# Designing a minibinder for a DUF4174 domain-containing protein

The target is a DUF4174 domain-containing protein from Rhodobacterales.

Target sequence: MHKYLICLALLAASPLMAQEASSAESTAAEATDGLFPSERPDSIDALKWEKRVLLVFADSPNDPNFRRQIEALREDPGPMIDRDIVVFTDTVPEDATPLRETFRPRGFMLVLVGKDGQIKLRKPFPWDVREISRSIDKTELRQQEIRDQQGNASRGTTPN

Starting binder sequence: NPHNLYSNYEGMSDEEKVDVMAQYFAYLVDEKGVEKEEEKEYFSELYPDEVDVEEVYERYKEQQ

Folding the sequences together gives this model.
């Protein structure tokens, strides 16, 4: 009788269930945090060959285009994360940051910088996640990444 | 009107794109006080593939 009481209480799926729920919440939070780093660098050169960079400039955090762009990215972060995107924002033109000097925004501006450090798009208006994704997917680098991911999945490796 | 600058720009016709760029031009000139010739040069330098700046400027004038 005492043999059965010890085994069942200690191995309850509580850690797995808590970890599953915590993992789901952490994955959503990590996805958003990974997409929107807390600190904006003065230069994005260190991100070359590691990340695509999406820059969102506006004259105010209350700019309707800024709000629409950020809302679109927050509502569907997965496609951006899958493409190794990080997002930086700048809504205070008076700070005259080095990124503002480099990219020269006036009012709202959306900039995508590829992993090669080249500007891939510059728009004075917001783009949705689908349109940003499509612009990336046309590139040879992205097509190569997809082929590499398919090769890794076929071998059963865990890509990171 | 900045609200006309919306996420479906890439699907717009060429005429709709000119209208949107003219509204952006108007915002910068009329609300931000950028000089017109300076703004035309800025558009030509930063947005050469979006629209013809002269078409944008003509559309801006029509909307005045």
């Amino acid at each position: 009788m005492h043999k059965y009481l010890i085994c069942l209480a200690l191995l309850a799926a509580s850690p797995l269930m808590a970890q599953e729920a915590s993992s789901a919440e952490s994955t959503a939070a990590e996805a958003t945090d990974g997409l929107f780093p807390s600190e904006r660098p003065d230069s994005i050169d260190a991100l070359k060959w590691e990340k695509r960079v999406l820059l969102v400039f506006a004259d105010s955090p209350n700019d309707p285009n800024f709000r629409r762009q950020i809302e679109a990215l927050r509502e569907d972060p997965g496609p951006m994360i899958d493409r190794d995107i990080v997002v930086f924002t700048d809504t205070v033109p008076e700070d005259a940051t080095p990124l503002r000097e480099t990219f020269r925004p006036r009012g709202f501006m959306l900039v995508l910088v590829g992993k090669d450090g080249q500007i891939k798009l510059r728009k004075p208006f917001p783009w949705d996640v689908r349109e940003i994704s499509r612009s990336i997917d046309k590139t040879e680098l992205r097509q190569q990444e997809i082929r590499d991911q398919q090769g890794n999945a076929s071998r059963g490796t865990t890509p990171n | 009107n900045p609200h006309n600058l919306y996420s479906n720009y890439e699907g717009m016709s060429d005429e709709e794109k000119v209208d949107v760029m003219a509204q952006y031009f108007a915002y910068l000139v009329d609300e931000k006080g950028v000089e017109k010739e300076e703004e035309k040069e800025y558009f030509s330098e930063l947005y050469p593939d979006e629209v013809d700046v002269e078409e944008v400027y003509e559309r801006y004038k029509e909307q005045q």

All structures and binding effects here are model predictions, and experiments might show something different.

## 1. V34Y

Problem: With the starting binder as the reference, what happens when its loop residue Val34 becomes tyrosine?

Solution: V34Y sends computed binding sharply up. Valine only grazes target Arg106, whereas tyrosine rests against it, probably because the ring offers more reach and a broad face for the flat guanidinium group. Binder Glu39 also replaces Glu38 in packing against that arginine. This mutant becomes the reference.

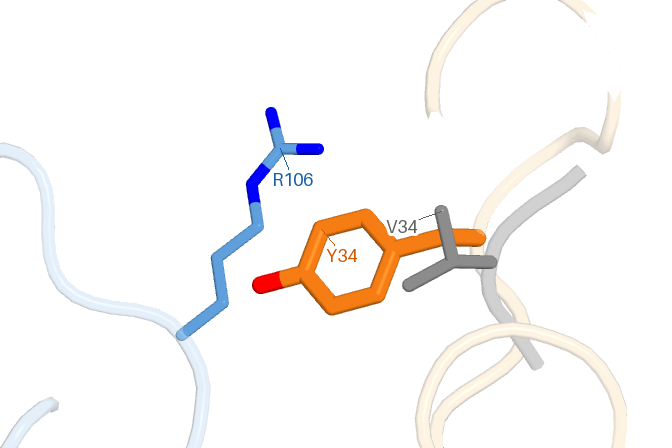
V34Y beside target Arg106, with the old side chain gray, the new one orange and the target blue. Dashes in these pictures mark polar contacts in a single prediction; the text counts only contacts that most of the models share.

## 2. Y9R

Problem: How does arginine compare with the binder's loop residue Tyr9?

Solution: Y9R scores below the reference. Tyrosine lies against target Lys123 and Phe125, while arginine merely brushes target Glu131. Binder Ser7 picks up contact with target Phe125, but binder Tyr27 loses its hydrogen bond to target Asp59. A ring seems to suit this surface better than a flexible, charged chain. Tyr9 stays.

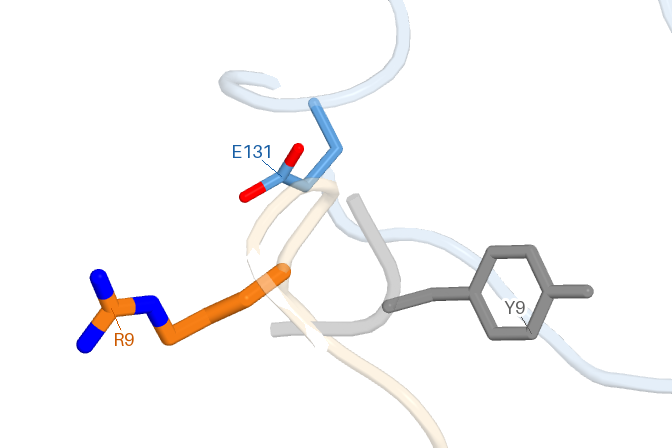
Y9R near target Glu131, with the old binder laid onto the new pose.

## 3. Y47W

Problem: What does a larger ring do at binder loop position 47?

Solution: The predicted effect of Y47W is strongly negative. Tryptophan keeps tyrosine's contacts with target Arg122, Lys123 and Pro124, and adds a hydrogen bond to the Arg122 backbone. The cost may lie elsewhere: target Arg106 loses its packing with binder Glu39 and its backbone hydrogen bond with binder Tyr42, and binder Tyr27 releases target Asp59. The reference is unchanged.

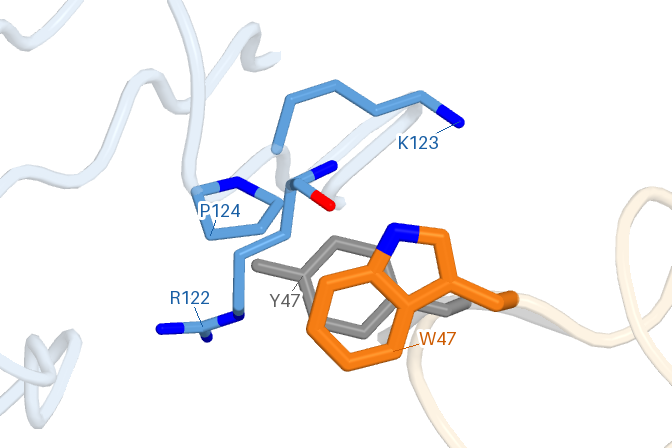
Y47W with target Arg122, Lys123 and Pro124, the old binder overlaid on the new pose.

## 4. E38I

Problem: What follows when Glu38, in the binder's second helix, becomes isoleucine?

Solution: With E38I, computed binding goes down. Glutamate forms a salt bridge with target Arg106, which the uncharged isoleucine hardly reaches. Losing that charge pairing is the likely cause, and Glu38 is retained.

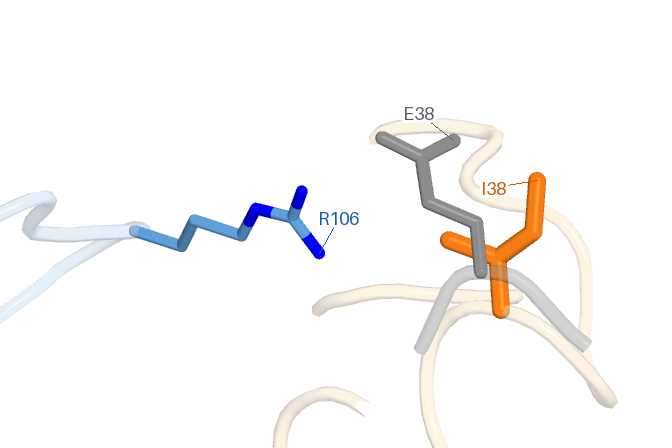
E38I next to target Arg106.

## 5. H3F+N4H+E39V+Y47W

Problem: How does the binder fare with three loop changes and a valine in its second helix?

Solution: H3F+N4H+E39V+Y47W scores above the reference. Where His3 only skims target Arg68, Phe3 settles against target Arg68, Ala72, Pro126 and Asp128, whose hydrocarbon portions plausibly suit a nonpolar ring. Position 4 has no lasting contact before or after. Val39 gives up glutamate's packing and salt bridge with target Arg106. Trp47 trades target Lys123 and Pro124 for Met109, stays against Arg122 and hydrogen-bonds to its backbone.

Since Y47W alone scores far lower, its companions apparently offset or alter its effect, though none can be credited individually. All four changes enter the reference.

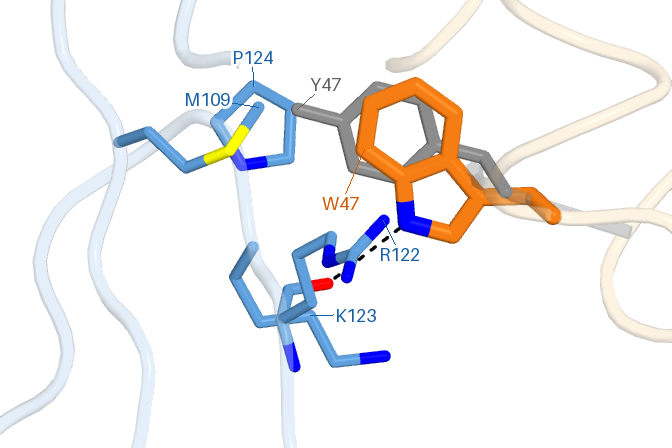
Y47W among target Met109, Arg122, Lys123 and Pro124.

## 6. N8V+Y9W+V18I+W47F

Problem: What comes of swapping two binder loop rings while making loop position 8 and first-helix position 18 more hydrophobic?

Solution: N8V+Y9W+V18I+W47F takes computed binding far down. Val8 sits against target Glu131, which asparagine only grazes. Trp9 keeps tyrosine's partners, target Lys123, Phe125 and Trp127, and position 18 remains off the interface. Phe47 gains target Pro124 but loses the hydrogen bond to Arg122. Binder Leu46 meets target Arg104, while binder Glu10 leaves target Trp127. These contacts do not explain so large a drop. Nothing is carried forward.

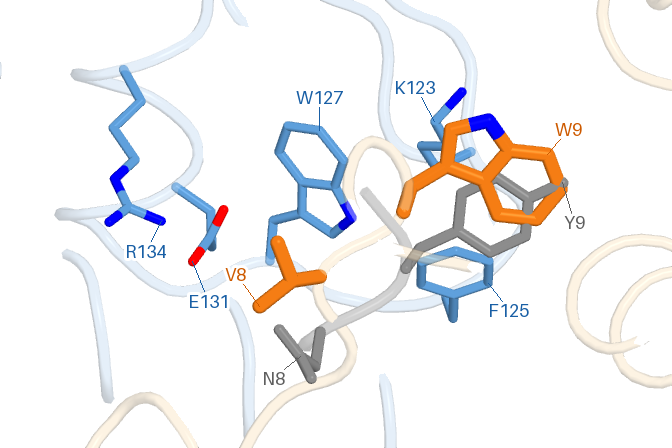
Y9W and N8V with target Lys123, Phe125, Trp127, Glu131 and Arg134.

## 7. Y6F+Y9D+Y24F+Y34M

Problem: What if four binder tyrosines are replaced, Tyr24 in the first helix and the others in loops?

Solution: Y6F+Y9D+Y24F+Y34M scores far below the reference. The binder repositions, and Asp9 abandons target Lys123, Phe125 and Trp127 for a salt bridge with target Lys138. Phe24 still meets target Pro124 but lacks the hydroxyl that bonds to the target's Arg106 backbone. Phe6 and Met34 preserve contact with target Phe125 and Arg106, respectively. Some new contacts form elsewhere, but binder Glu50 loses its salt bridge to target Lys123. The missing ring at 9 and hydroxyl at 24 are plausible causes, though neither is isolated. The reference stands.

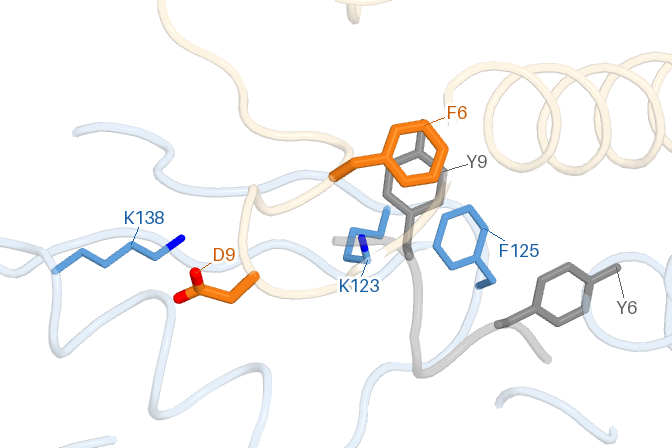
Y9D and Y6F with target Lys123, Phe125 and Lys138, the old binder overlaid on the new pose.

## 8. F3R+S7N+Y9E+E38D

Problem: How do a more polar N-terminal loop and a shorter acid in the second helix affect the binder?

Solution: F3R+S7N+Y9E+E38D has a large negative predicted effect. The mutant cannot be placed reliably on the target, so its contacts are unknown. In the reference, Phe3 and Tyr9 cover the surface around target Pro126, Ser7 brushes target Asp128 and Glu131, and Glu38 pairs with target Arg106. Replacing both rings with charges may remove needed nonpolar contact, but the other changes could contribute. All are dropped.

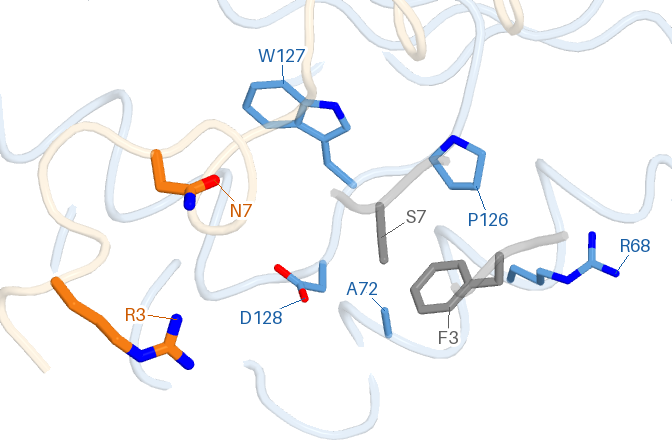
F3R and S7N laid onto the earlier design's pose, with target Arg68, Ala72, Pro126, Trp127 and Asp128.

## 9. Y6E+S7I+E10K+E50D

Problem: What results from rearranging the binder's loop charges and adding an isoleucine?

Solution: Computed binding goes down steeply with Y6E+S7I+E10K+E50D. The binder sits differently: Glu6 leaves tyrosine's partner, target Phe125, for Pro124, and its backbone hydrogen-bonds to target Asn65. Ile7, Lys10 and Asp50 find no lasting partners, so Ser7's light contacts, Glu10's contact with target Trp127 and Glu50's salt bridge to target Lys123 vanish. Binder Met21 and Tyr42 also lose packing against target Pro124 and Arg104, respectively. No single cause can be assigned, and the reference holds.

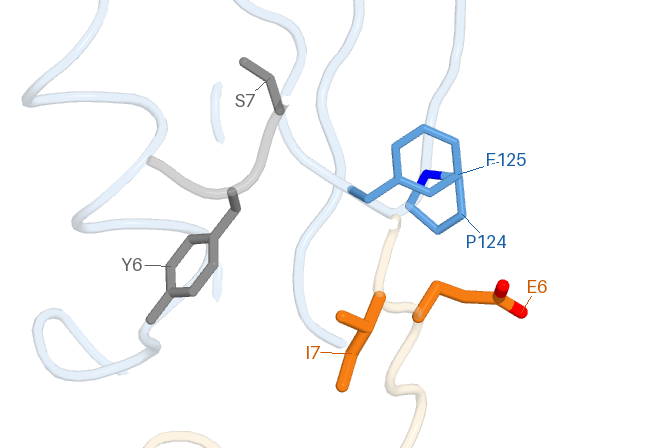
Y6E and S7I with target Pro124 and Phe125, the old binder overlaid on the new pose.

## 10. W47F

Problem: What does phenylalanine do on its own at binder loop position 47?

Solution: W47F scores about level with the reference. Phenylalanine keeps target Met109 and Arg122 and adds Pro124, but lacks tryptophan's ring NH for bonding to the Arg122 backbone. Elsewhere, the backbone of binder Tyr6 gains hydrogen bonds to target Pro126 and Asp128, and that of Ser7 to target Arg134. Tryptophan's hydrogen bond therefore appears dispensable or compensated. Trp47 stays.

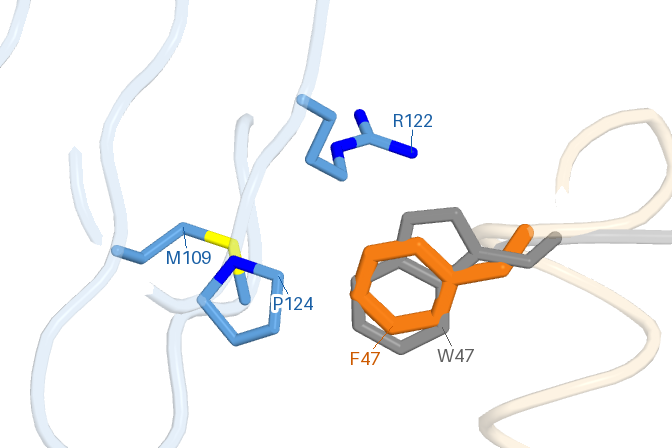
W47F beside target Met109, Arg122 and Pro124.

## 11. M21L

Problem: How does leucine compare with Met21 in the binder's first helix?

Solution: M21L scores far below the reference. Methionine lies against target Pro124, which leucine scarcely contacts. Both are hydrophobic, so shape is the likely difference: the long, flexible methionine can reach a proline ring that the shorter, branched leucine nearly misses. Met21 is kept.

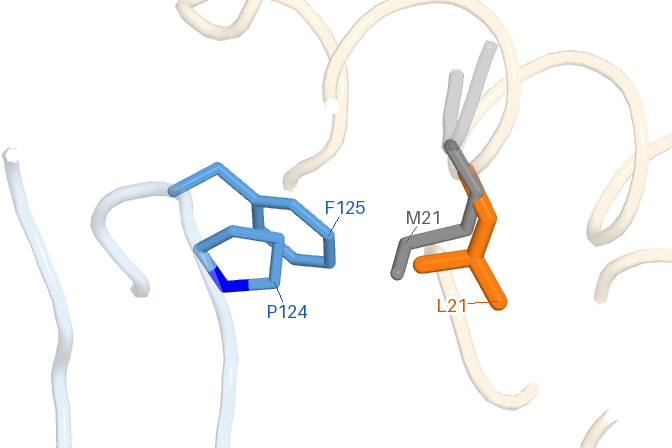
M21L near target Pro124 and Phe125.

## 12. P2E+Y9W+S44K+E58K

Problem: What happens when tryptophan at binder position 9 accompanies charge changes in the N-terminal loop and the second and third helices?

Solution: The predicted effect of P2E+Y9W+S44K+E58K is roughly neutral. Positions 2, 44 and 58 have no persistent target contact in either form. Trp9 covers target Lys123, Phe125 and Trp127 as tyrosine does, although binder Glu10 loses Trp127. Together with mutant 10, this suggests that the drop in mutant 6 involves N8V, V18I or an interplay of changes. The reference remains.

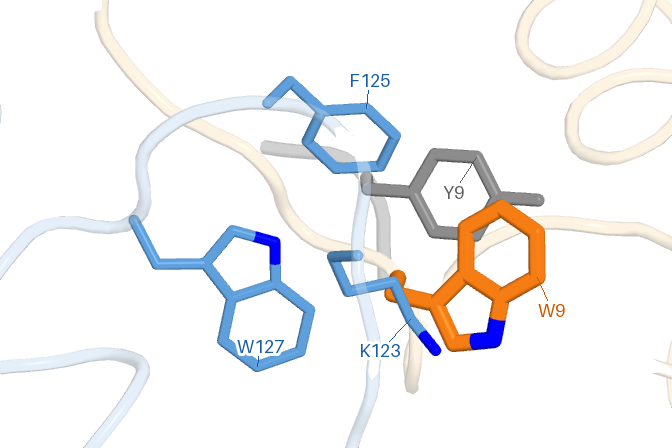
Y9W with target Lys123, Phe125 and Trp127.

## 13. F3P+L28M+Y34M+E58K

Problem: How does the binder respond to a loop proline, methionines at first-helix position 28 and loop position 34, and a third-helix lysine?

Solution: F3P+L28M+Y34M+E58K drives computed binding far down. No dependable placement emerges, so only the old contacts offer clues. Phe3 covers target Arg68, Ala72, Pro126 and Asp128, Leu28 and Tyr34 both lean on target Arg106, and Glu58 is off the interface. Disturbing both regions together may explain the loss. The mutant is set aside.

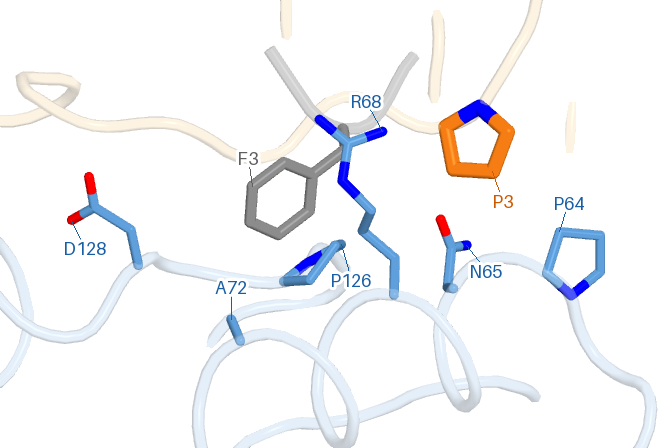
F3P with target Pro64, Asn65, Arg68, Ala72, Pro126 and Asp128.

## 14. Y6M

Problem: What if the binder's loop residue Tyr6 becomes methionine?

Solution: The predicted effect of Y6M is positive. Methionine keeps tyrosine's contact with target Phe125 and adds Trp127, while its backbone hydrogen-bonds to the backbones of target Pro126 and Asp128. The flexible side chain may let the loop lie closer to the target.

Its neighbours rearrange too. Binder Leu5 now occupies the patch around target Arg68, and Phe3 moves to target Pro64. The Tyr9 backbone bonds to target Glu131, and Glu10 exchanges target Trp127 for a salt bridge with Lys138. This mutant becomes the reference.

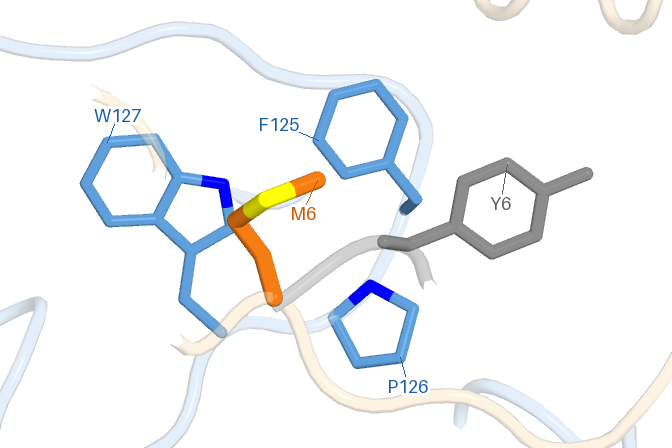
Y6M with target Phe125, Pro126 and Trp127, the old binder overlaid on the new pose.

## 15. F3S+L5S+E10M+W47L

Problem: What is the effect of putting two serines, a methionine and a leucine into the binder's loops?

Solution: F3S+L5S+E10M+W47L scores far below the reference. The binder moves, with Ser3 losing target Pro64 and Ser5 landing there instead of on the Arg68 patch. Met10 meets target Phe125 in place of the Lys138 salt bridge, and Leu47 exchanges target Met109 and Arg122 for Pro124. Despite new contacts elsewhere, binder Met6 loses target Trp127 and its backbone bonds to Pro126 and Asp128. The serines may be too small and polar to anchor the loop, though their share is unresolved. None of these changes is kept.

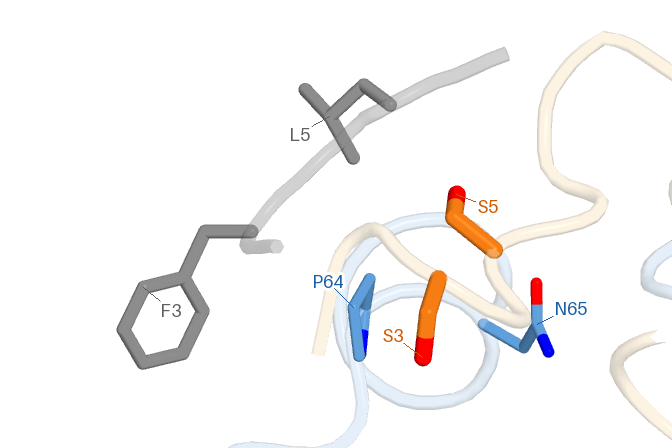
L5S and F3S with target Pro64 and Asn65, the old binder overlaid on the new pose.

## 16. L5F

Problem: How does phenylalanine compare with the binder's loop residue Leu5?

Solution: Computed binding goes down with L5F. The ring retains leucine's contacts with target Arg68, Pro126 and Asp128 but misses Ala72. Next door, binder Met6 loses target Trp127 and its backbone pairing with Pro126 and Asp128, suggesting that the bulkier side chain pushes the loop out of place. Leu5 stays.

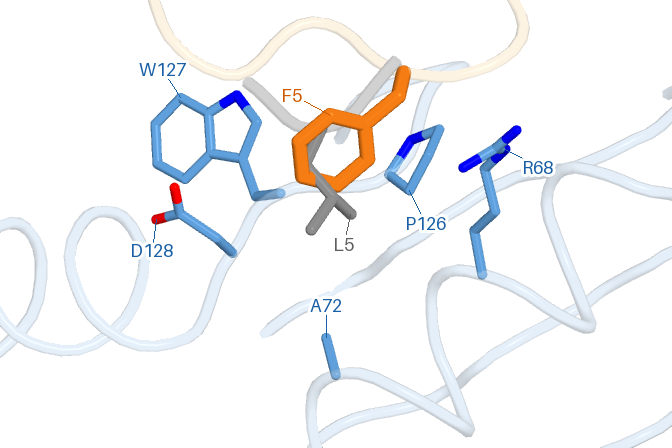
L5F among target Arg68, Ala72, Pro126, Trp127 and Asp128.

## The best design

Mutant 14 is the overall best. It carries H3F+N4H+Y6M+V34Y+E39V+Y47W, scores far above the start and has a confidently predicted interface.

Final sequence: NPFHLMSNYEGMSDEEKVDVMAQYFAYLVDEKGYEKEEVKEYFSELWPDEVDVEEVYERYKEQQ

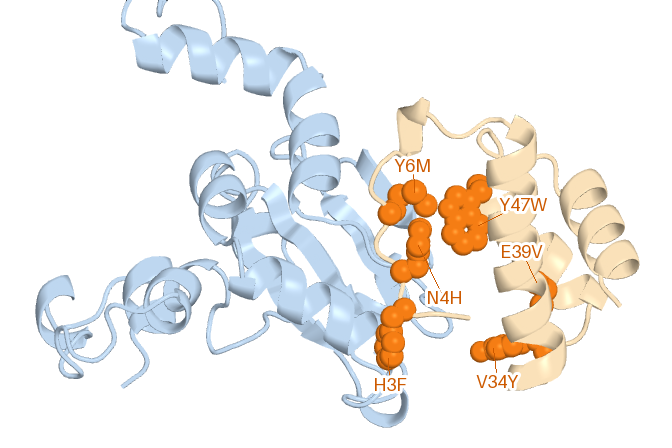
The whole final complex, with the target pale blue, the binder pale orange and side chains that differ from the start as orange spheres.

## What this target wants from a binder

Around target Arg106, the predictions favor aromatic packing combined with negative charge. Single changes support tyrosine at binder position 34 and glutamate at 38. Binder Leu28 adds packing, Tyr24 and Tyr42 hydrogen-bond to the target backbone, and Lys32, Glu45 and Glu50 pair with target Asp59, Arg104 and Lys123, respectively, though none of these is tested alone.

Along target Arg122 to Asp128, the predictions favor hydrophobic side chains of particular shapes: methionine at binder positions 6 and 21, leucine at 5 and an aromatic ring at 9. Position 47 depends on context. Tyrosine scores far above tryptophan in one background, while tryptophan and phenylalanine are about equal in another.

The predictions argue against a charge at binder position 9, leucine at 21, removing the acid at 38, and changes that pull the Met6 backbone away from target Pro126 and Asp128. Charge changes appear easier to accommodate off the interface, at binder positions 2, 44 and 58.